# Designing a minibinder against a PCu(A)C copper chaperone, one substitution at a time

Target (copper chaperone PCu(A)C from an unclassified Leucobacter, possibly one domain of the full protein): MLHLEHGWVRAGRDDVTGFFGTLHNSSGLEITVRGGRSPAANAVELHDIIQQHDGRKQMTQLANGITIPAQGSITLAPGGLHGMLIGLDHRLNDGERVQIALETNTAHVELTLTARRRPPTTSL

Starting binder (a 64-residue minibinder): MTALEKLLKLVRDFKKRHPDADVEVYEWSKRTYEVYVDDSFHTFNKDGDNLILVDSDNPGKLNQ

Predicted starting complex, target first:
């Protein structure tokens, strides 16, 4: 099954914000996450920041989703592969709980994340 | 200077100008660092030895 470790949503943003964490696939089959939905937003998408060979950075929706190998993991983090909540119905406060349902090739995966202004992990 | 050394210098210089600022640095990958200053965030990707600011809610804060 999929489990999100160290999950969080960036608080304090209007309209669009990111969500992050490490998705672990503890099953014996690969799982593809194509997107999701949330009562807090109009859309839930997966994005990456792609460096063009001319040096520009471009945030790009991954329409085919992400694939997590059996017994593997994938990390959603700022500045790289990440989740997006688009069309927030309000600016999220620090500590606010956010429900996100990920849509996968096997089943919906229900997540409850906490909005935070700073990551829940240890700093450098 | 490497990208990390540039980032740490940027933070160190900012803290000298703003000794009471609450600053944290996070490494998300070999490619990506973040700096949090009080209520703001600053996400950088590295490009070789350079830092590229890719997201922030207060661009330019670290140069003030």
């Amino acid at each position: 099954m999929l489990h999100l470790e160290h999950g969080w949503v960036r608080a304090g943003r209007d309209d669009v914000t990111g969500f992050f964490g490490t998705l672990h696939n503890s099953s014996g089959l690969e799982i593809t996450v194509r997107g999701g939905r949330s009562p807090a937003a109009n859309a839930v998408e997966l994005h990456d920041i792609i460096q063009q060979h001319d040096g520009r950075k471009q945030m790009t929706q991954l329409a085919n989703g992400i694939t997590i190998p059996a017994q593997g993991s994938i990390t959603l983090a700022p500045g790289g592969l990440h989740g997006m909540l688009i069309g927030l119905d309000h600016r999220l406060n620090d500590g606010e709980r956010v429900q996100i349902a990920l849509e996968t090739n096997t089943a919906h995966v229900e997540l409850t994340l906490t909005a935070r202004r700073r990551p829940p992990t240890t700093s450098l | 200077m490497t990208a990390l050394e540039k980032l740490l210098k940027l933070v160190r210089d900012f803290k000298k100008r703003h000794p009471d600022a609450d600053v944290e640095v996070y490494e998300w990958s070999k490619r990506t660092y973040e700096v949090y200053v009080d209520d703001s965030f600053h996400t950088f990707n590295k490009d070789g030895d350079n830092l590229i600011l890719v997201d922030s809610d207060n661009p330019g804060k670290l140069n003030q």

Proteins of the PCu(A)C family help deliver copper to cytochrome oxidase. Every structure and outcome below is a model's prediction, and none of it has been tested at the bench.

The site on the target combines strands and loops. Its surface is rich in positive charge, with Arg10, Arg13, Lys57, Arg117 and Arg118 all close by. Between and beside them lie less polar patches: Trp8, the Ala77-Pro78-Gly79 stretch, Pro119 and Leu124.

The starting binder meets this surface mainly with its strands. Asp22 and Glu24 form salt bridges with the target's Arg118, Glu34 pairs with Arg10, and Asp55 pairs with Arg13. Tyr26, Trp28, Tyr36 and Phe41 supply aromatic contacts. Val25 forms a backbone-to-backbone hydrogen bond with Leu124, and the Asn45 side chain hydrogen-bonds to the backbone of Gly79.

Each mutant below is compared with the parent sequence, meaning the best design so far. A substitution is carried forward only if the mutant is predicted to beat that parent.

## E24D

If E24D is applied to the binder, binding is predicted to stay flat, so the parent sequence is unchanged. Residue 24 sits on the first strand, where Glu24 forms a salt bridge with the target's Arg118 and packs against Arg118 and Ser123. Asp24 keeps the salt bridge and the contact with Ser123, but no longer packs on Arg118. Both side chains carry a negative charge, which probably explains why so little changes.

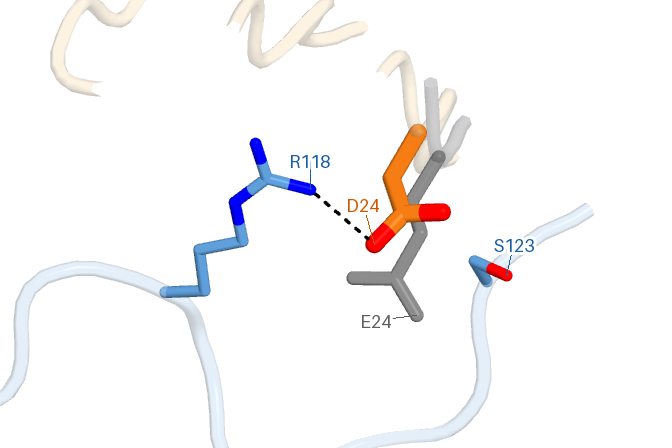
Close-up of E24D with the target's Arg118 and Ser123; the old side chain is gray, the new one orange and the target's residues blue. Here and below, any dashes link polar atoms that lie close in one sampled model; some don't hold up in repeat predictions, and the text doesn't count them.

## N45P

Model output for N45P: impaired binding to the target. The parent sequence stays as it was. On the third strand, the Asn45 side chain hydrogen-bonds to the backbone of the target's Gly79. Pro45 has no polar side chain to replace that bond, and only grazes Ile49 and Gly79. Elsewhere, Arg31 gains a salt bridge with Asp48 and Asp47 packs on Lys57, while Val54 loses its own contact with Lys57. The missing hydrogen bond is the likeliest cause of the drop, and the new contacts do not seem to make up for it.

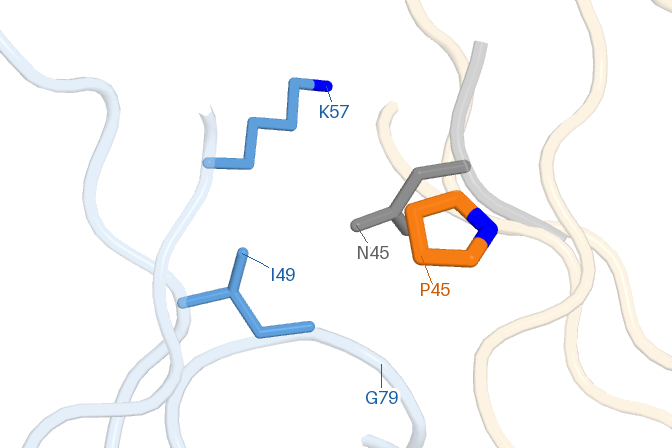
Close-up of N45P with the target's Ile49, Lys57 and Gly79.

## K46R

Predicted outcome for K46R: a gain of affinity. The mutant becomes the new parent sequence. Lys46, on the third strand, makes only a glancing contact with the target's Lys57, and Arg46 makes no lasting contact at all. Both residues are positively charged, so the overall charge is the same. The contacts offer no explanation for the improvement.

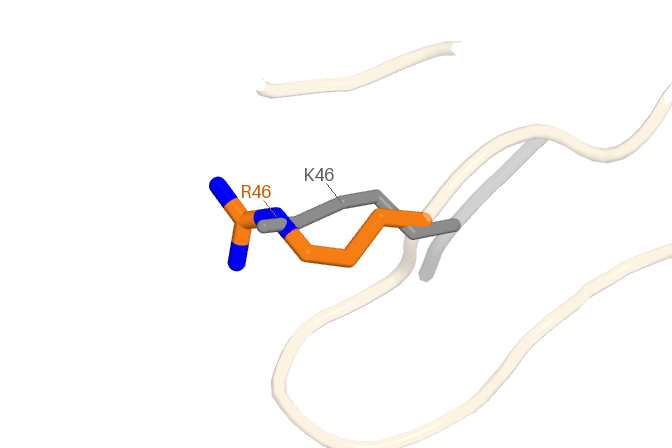
Close-up of K46R, where no target residue is near enough to be drawn.

## E27K

The E27K mutant is classified by the model as affinity-enhancing, and it is carried forward with K46R already in place. Residue 27 is on the first strand and packs on the target's Leu124 both before and after the change. Nearby, Asn45 shifts its packing from Lys57 to Gly79, and Thr32 no longer packs on Gly79. The substitution swaps a negative charge for a positive one, but no charged partner appears on the target, so the reason for the gain remains open.

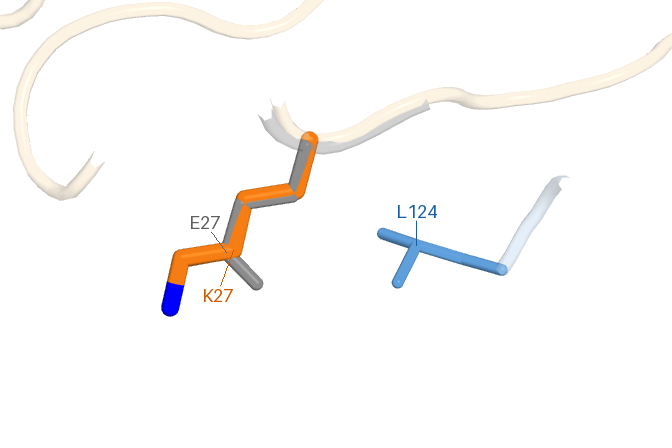
Close-up of E27K with the target's Leu124.

## Y26N

Our model estimates that Y26N strongly diminishes binding, and the parent sequence is kept. Tyr26, on the first strand, packs against the target's Pro119, Thr122 and Ser123. Asn26 manages only a light touch on Pro119. The neighbors suffer too: Asp22 loses its backbone hydrogen bond to Arg118, Glu24 its packing on Ser123, and Val25 its backbone-to-backbone bond with Leu124. A small polar side chain probably cannot cover the surface that the large aromatic ring does.

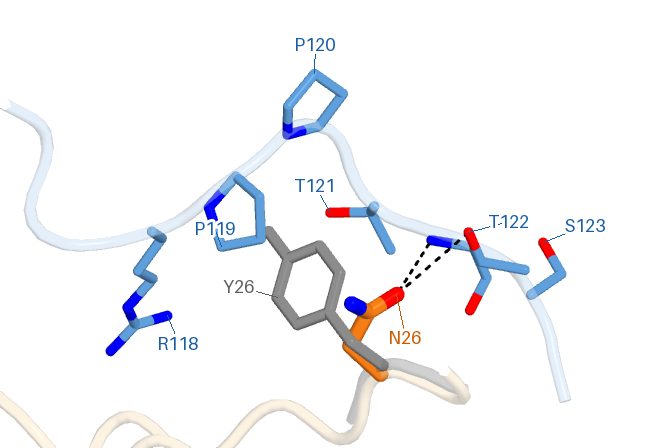
Close-up of Y26N with the target's Arg118, Pro119, Pro120, Thr121, Thr122 and Ser123.

## F41M

Swapped into the parent sequence, the F41M change is predicted to impair binding to the target by a large margin, so it is not kept. Phe41, on the third strand, packs between the target's Arg10 and Arg13. Met41 holds on to Arg10 but loses Arg13. Tyr26 picks up a contact with Thr121, while Glu24 stops packing on Ser123 and Trp28 stops packing on Ala77. Methionine is hydrophobic but not aromatic, which suggests that the ring matters beside these two arginines.

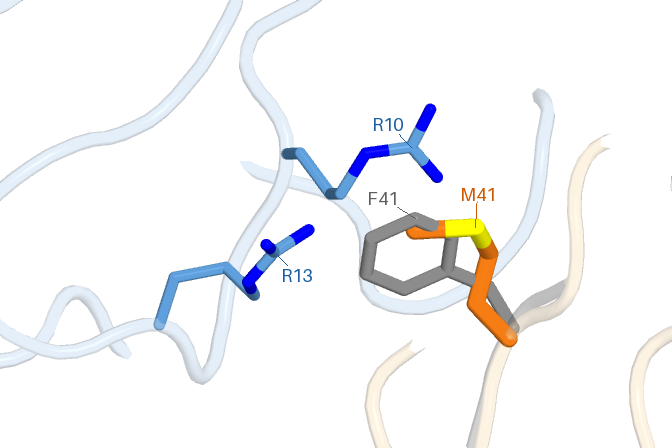
Close-up of F41M with the target's Arg10 and Arg13.

## H42L

If H42L is applied to the binder, binding is expected to stay flat, and the parent sequence is retained. Residue 42 is on the third strand, next to Phe41, but neither His42 nor Leu42 makes a lasting contact with the target. With no contact to lose, a neutral result is what one would expect.

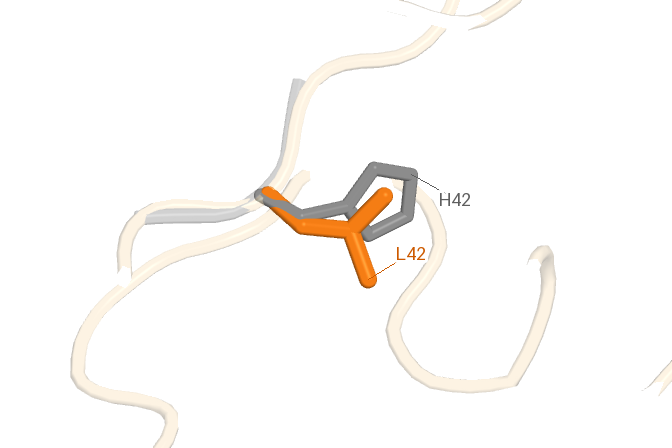
Close-up of H42L, where no target residue is near enough to be drawn.

## T43S

Model output for T43S: severely impaired binding to the target. The parent sequence stands. Thr43, on the third strand, packs on the target's Pro78. Serine is the same side chain without the methyl group, and Ser43 only skims Arg10 and Pro78. Around it, Thr32 gains packing on Gly79 and Asn45 loses it. The missing methyl probably weakens the contact with the proline, though the drop looks large for so small a change.

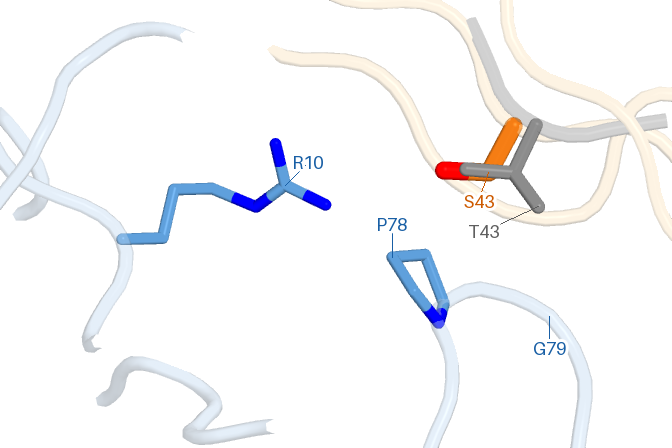
Close-up of T43S with the target's Arg10, Pro78 and Gly79.

## V37A

Predicted outcome for V37A: no change in affinity. The parent sequence is kept. Val37, on the second strand, has only a marginal contact with the target's Arg118, and Ala37 has much the same. Glu24 does lose its packing on Arg118 in this mutant, without visible cost. Since residue 37 contributes little to begin with, trimming it likely removes little.

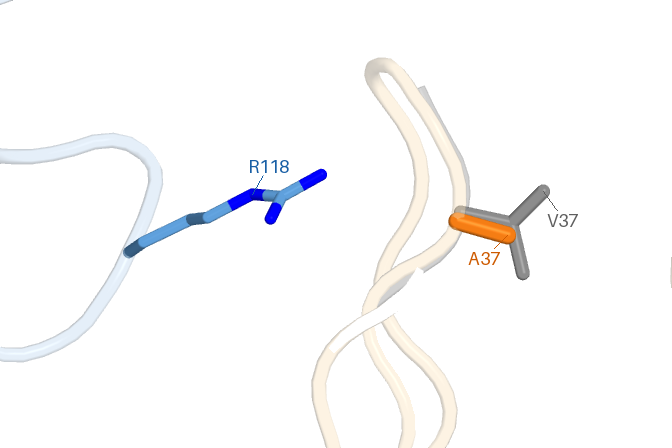
Close-up of V37A with the target's Arg118.

## Y26A

The Y26A mutant is classified by the model as strongly affinity-reducing, so the parent sequence keeps its tyrosine. The packing of Tyr26 on the target's Pro119, Thr122 and Ser123 disappears, and Ala26 just grazes Leu124. Thr32 gains a contact with Gly79, but Glu24 loses Ser123, Val25 loses its backbone-to-backbone bond with Leu124, and Tyr36 loses its hydrogen bond to Arg10. As with asparagine here, the likely problem is the loss of a large aromatic side chain.

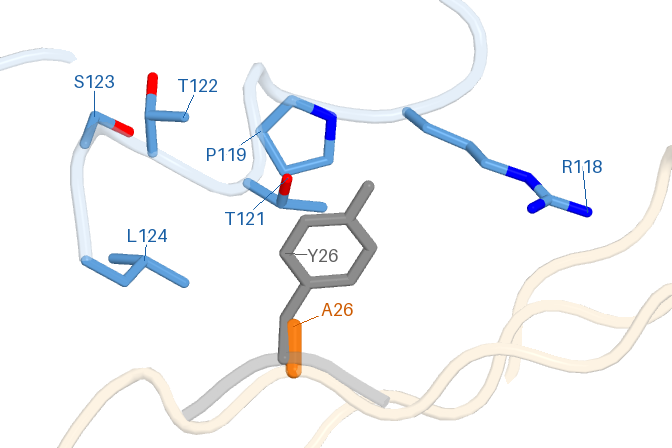
Close-up of Y26A with the target's Arg118, Pro119, Thr121, Thr122, Ser123 and Leu124.

## T32Y

Our model estimates that T32Y greatly diminishes binding, and the substitution is dropped. Thr32, on the second strand, lightly touches the target's Pro78 and Gly79. The model cannot place Tyr32 with any confidence, so its contacts cannot be read. One plausible inference is that the bulky side chain does not fit in a spot where threonine already sits close to the target.

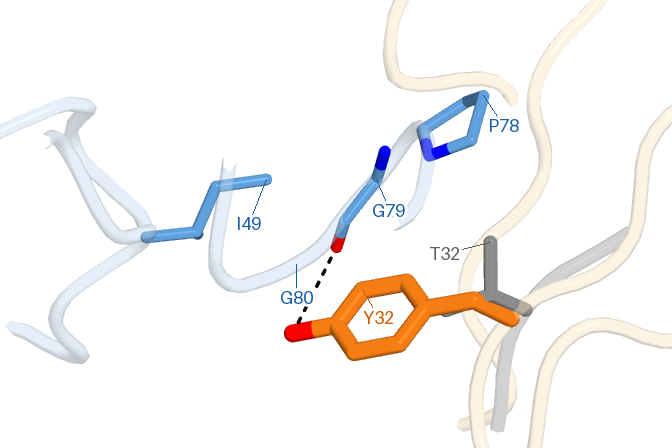
Close-up of T32Y with the target's Ile49, Pro78, Gly79 and Gly80.

## E24V

Swapped into the parent sequence, the E24V change is predicted to impair binding to the target, so glutamate stays. Val24 cannot form the salt bridge with the target's Arg118, and its contacts with Arg118 and Ser123 become slight. Asp22 also loses its backbone hydrogen bond to Arg118. Losing the negative charge opposite an arginine is the probable cause, in line with the neutral result for aspartate, which keeps that charge.

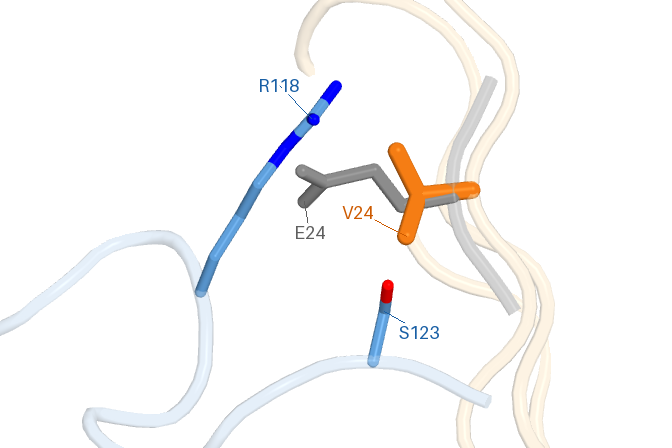
Close-up of E24V with the target's Arg118 and Ser123.

## E24F

If E24F is applied to the binder, binding is predicted to go down sharply, and the parent sequence is unchanged. Phe24 has no charge to offer the target's Arg118 and makes only faint contact with it. Asp22 loses its backbone hydrogen bond to Arg118, and Val25 loses its backbone-to-backbone bond with Leu124. Ile52 gains packing on Gln51. As with valine, the missing negative charge is a likely factor, and the extra size of phenylalanine brings no compensating contact.

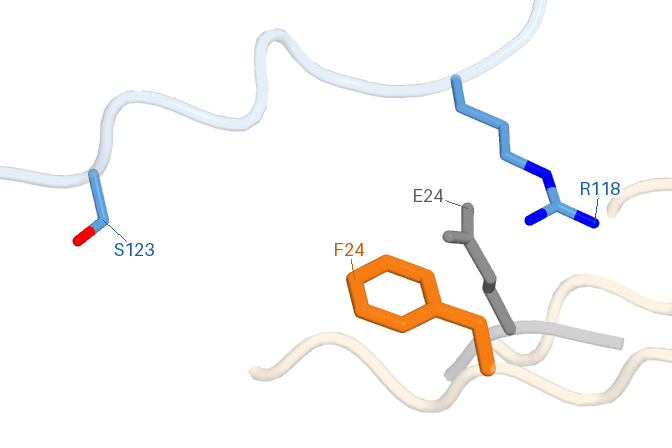
Close-up of E24F with the target's Arg118 and Ser123.

## D22V

Model output for D22V: impaired binding to the target. The parent sequence keeps Asp22. This loop residue, just ahead of the first strand, meets the target's Arg118 twice, through a backbone hydrogen bond and a salt bridge. Val22 makes no lasting contact, and Glu24 stops packing on both Arg118 and Ser123. An uncharged side chain cannot pair with the arginine, which probably accounts for much of the loss.

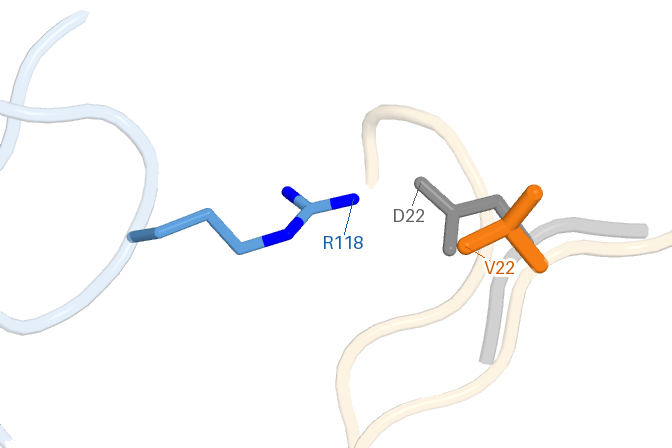
Close-up of D22V with the target's Arg118.

## D22P

Predicted outcome for D22P: a loss of affinity. Again the parent sequence stands. Pro22 loses both the salt bridge and the backbone hydrogen bond to the target's Arg118, and Glu24 again gives up its packing on Arg118 and Ser123. The pattern of lost contacts matches that of valine, and the shared feature is the missing negative charge.

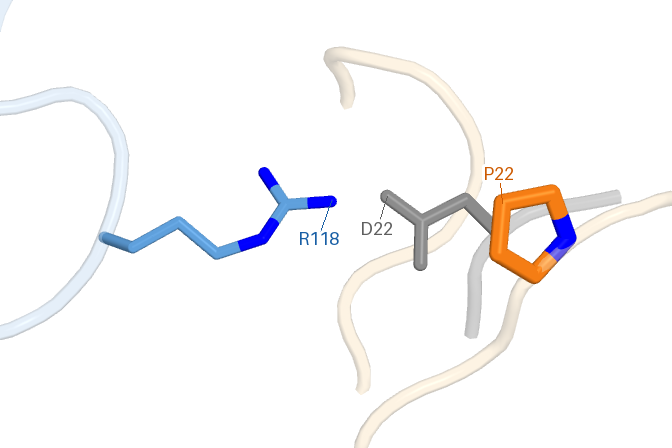
Close-up of D22P with the target's Arg118.

## K27H

The K27H mutant is classified by the model as affinity-reducing, so the lysine introduced earlier remains. Both Lys27 and His27 pack on the target's Leu124, and no other contact changes, so the contacts do not account for the drop. Histidine is mostly uncharged at neutral pH, so a firm positive charge may be useful here, but that is a tentative reading.

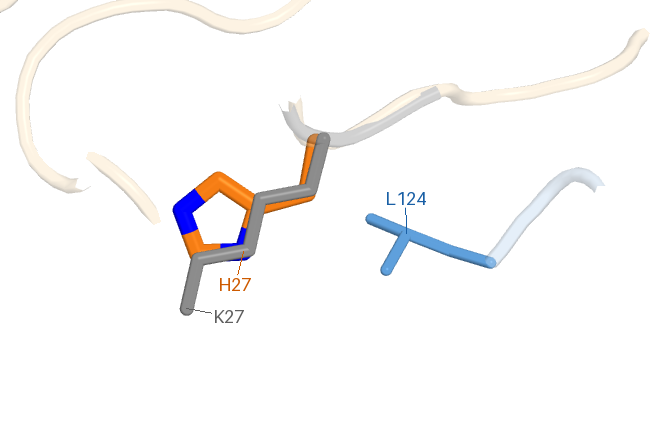
Close-up of K27H with the target's Leu124.

## T32A

Our model estimates that T32A boosts binding, and the mutant becomes the new parent sequence, joining K46R and E27K. Where Thr32 only brushes the target's Pro78 and Gly79, Ala32 packs properly on Gly79. Asn45 gives up its own packing on Gly79 in the process. A small, nonpolar side chain seems to suit this spot, which also fits the poor result for bulky tyrosine.

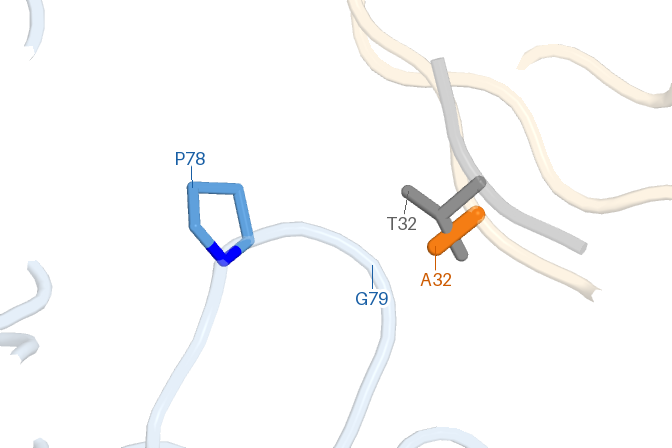
Close-up of T32A with the target's Pro78 and Gly79.

## Y36K

Swapped into the parent sequence, the Y36K change is predicted to impair binding to the target severely, and it is rejected. Tyr36, on the second strand, hydrogen-bonds to the target's Arg10 and packs on Arg118 and Pro119. Lys36 loses all of this and puts a positive charge close to Arg118. Asp22 and Glu24 also lose contacts there. New contacts from Trp28, Arg31 and Phe41 do not appear to compensate. Repulsion between like charges, added to the lost aromatic packing, is the likely reason.

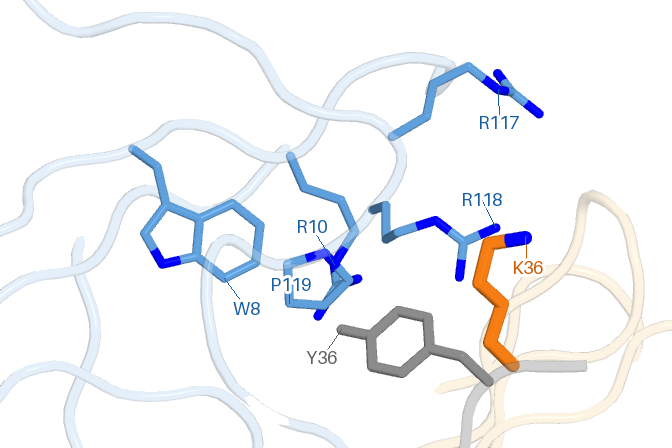
Close-up of Y36K with the target's Trp8, Arg10, Arg117, Arg118 and Pro119.

## E24D, on the current parent

If E24D is applied to the binder now, with K46R, E27K and T32A in place, binding is again predicted to stay flat, and the parent sequence keeps its glutamate. Asp24 retains the salt bridge with the target's Arg118 and the packing on Ser123, and loses only the packing on Arg118. The new background does not alter the earlier inference that the negative charge matters more than the length of the side chain.

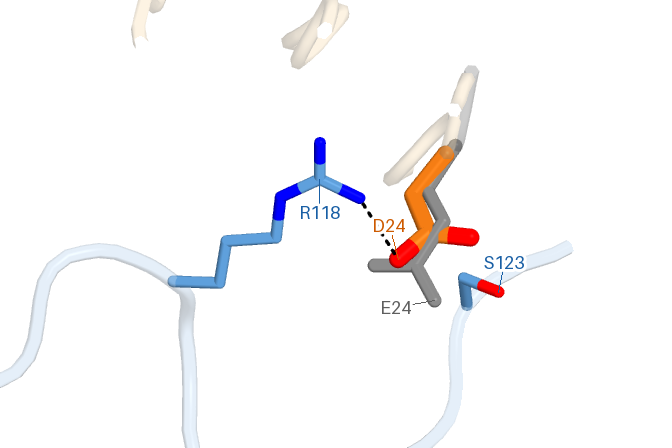
Close-up of E24D in the later parent, with the target's Arg118 and Ser123.

## The final design

The best design carries K46R + E27K + T32A, and its binding is predicted to be far better than that of the starting binder.

Final binder: MTALEKLLKLVRDFKKRHPDADVEVYKWSKRAYEVYVDDSFHTFNRDGDNLILVDSDNPGKLNQ

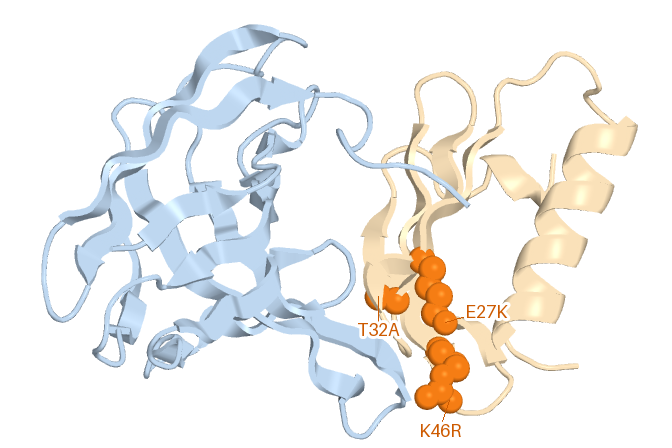
The whole final complex, with the target in pale blue, the binder in pale orange and the side chains that differ from the start shown as orange spheres.

## What this target wants from a binder

The predictions favor negative charge opposite the target's Arg118. Position 24 tolerates glutamate or aspartate but not valine or phenylalanine, and position 22 loses out when aspartate becomes valine or proline. Glu34 and Asp55 form similar pairs with Arg10 and Arg13, but they were never varied, so their importance is only presumed.

Aromatic side chains are favored at three positions. Tyr26 covers Pro119, Thr122 and Ser123, and neither asparagine nor alanine replaces it. Phe41 sits against Arg10 and Arg13, where methionine falls short. Tyr36 serves Arg10, Arg118 and Pro119, and lysine is a poor substitute. Trp28 has broad contacts too, but was not tested.

Around Pro78 and Gly79, fit appears to matter. Position 32 favors small alanine over threonine, and tyrosine fares badly. Position 43 favors threonine over serine, and position 45 favors asparagine, whose side chain reaches the backbone of Gly79, over proline.

Lysine is preferred to both glutamate and histidine at position 27, and arginine to lysine at position 46, though the contacts explain neither preference. Positions 37 and 42 look more forgiving, judging by one substitution each. Above all, the predictions advise against removing negative charge near Arg118, adding positive charge beside it, or trimming the aromatic residues that cover this surface.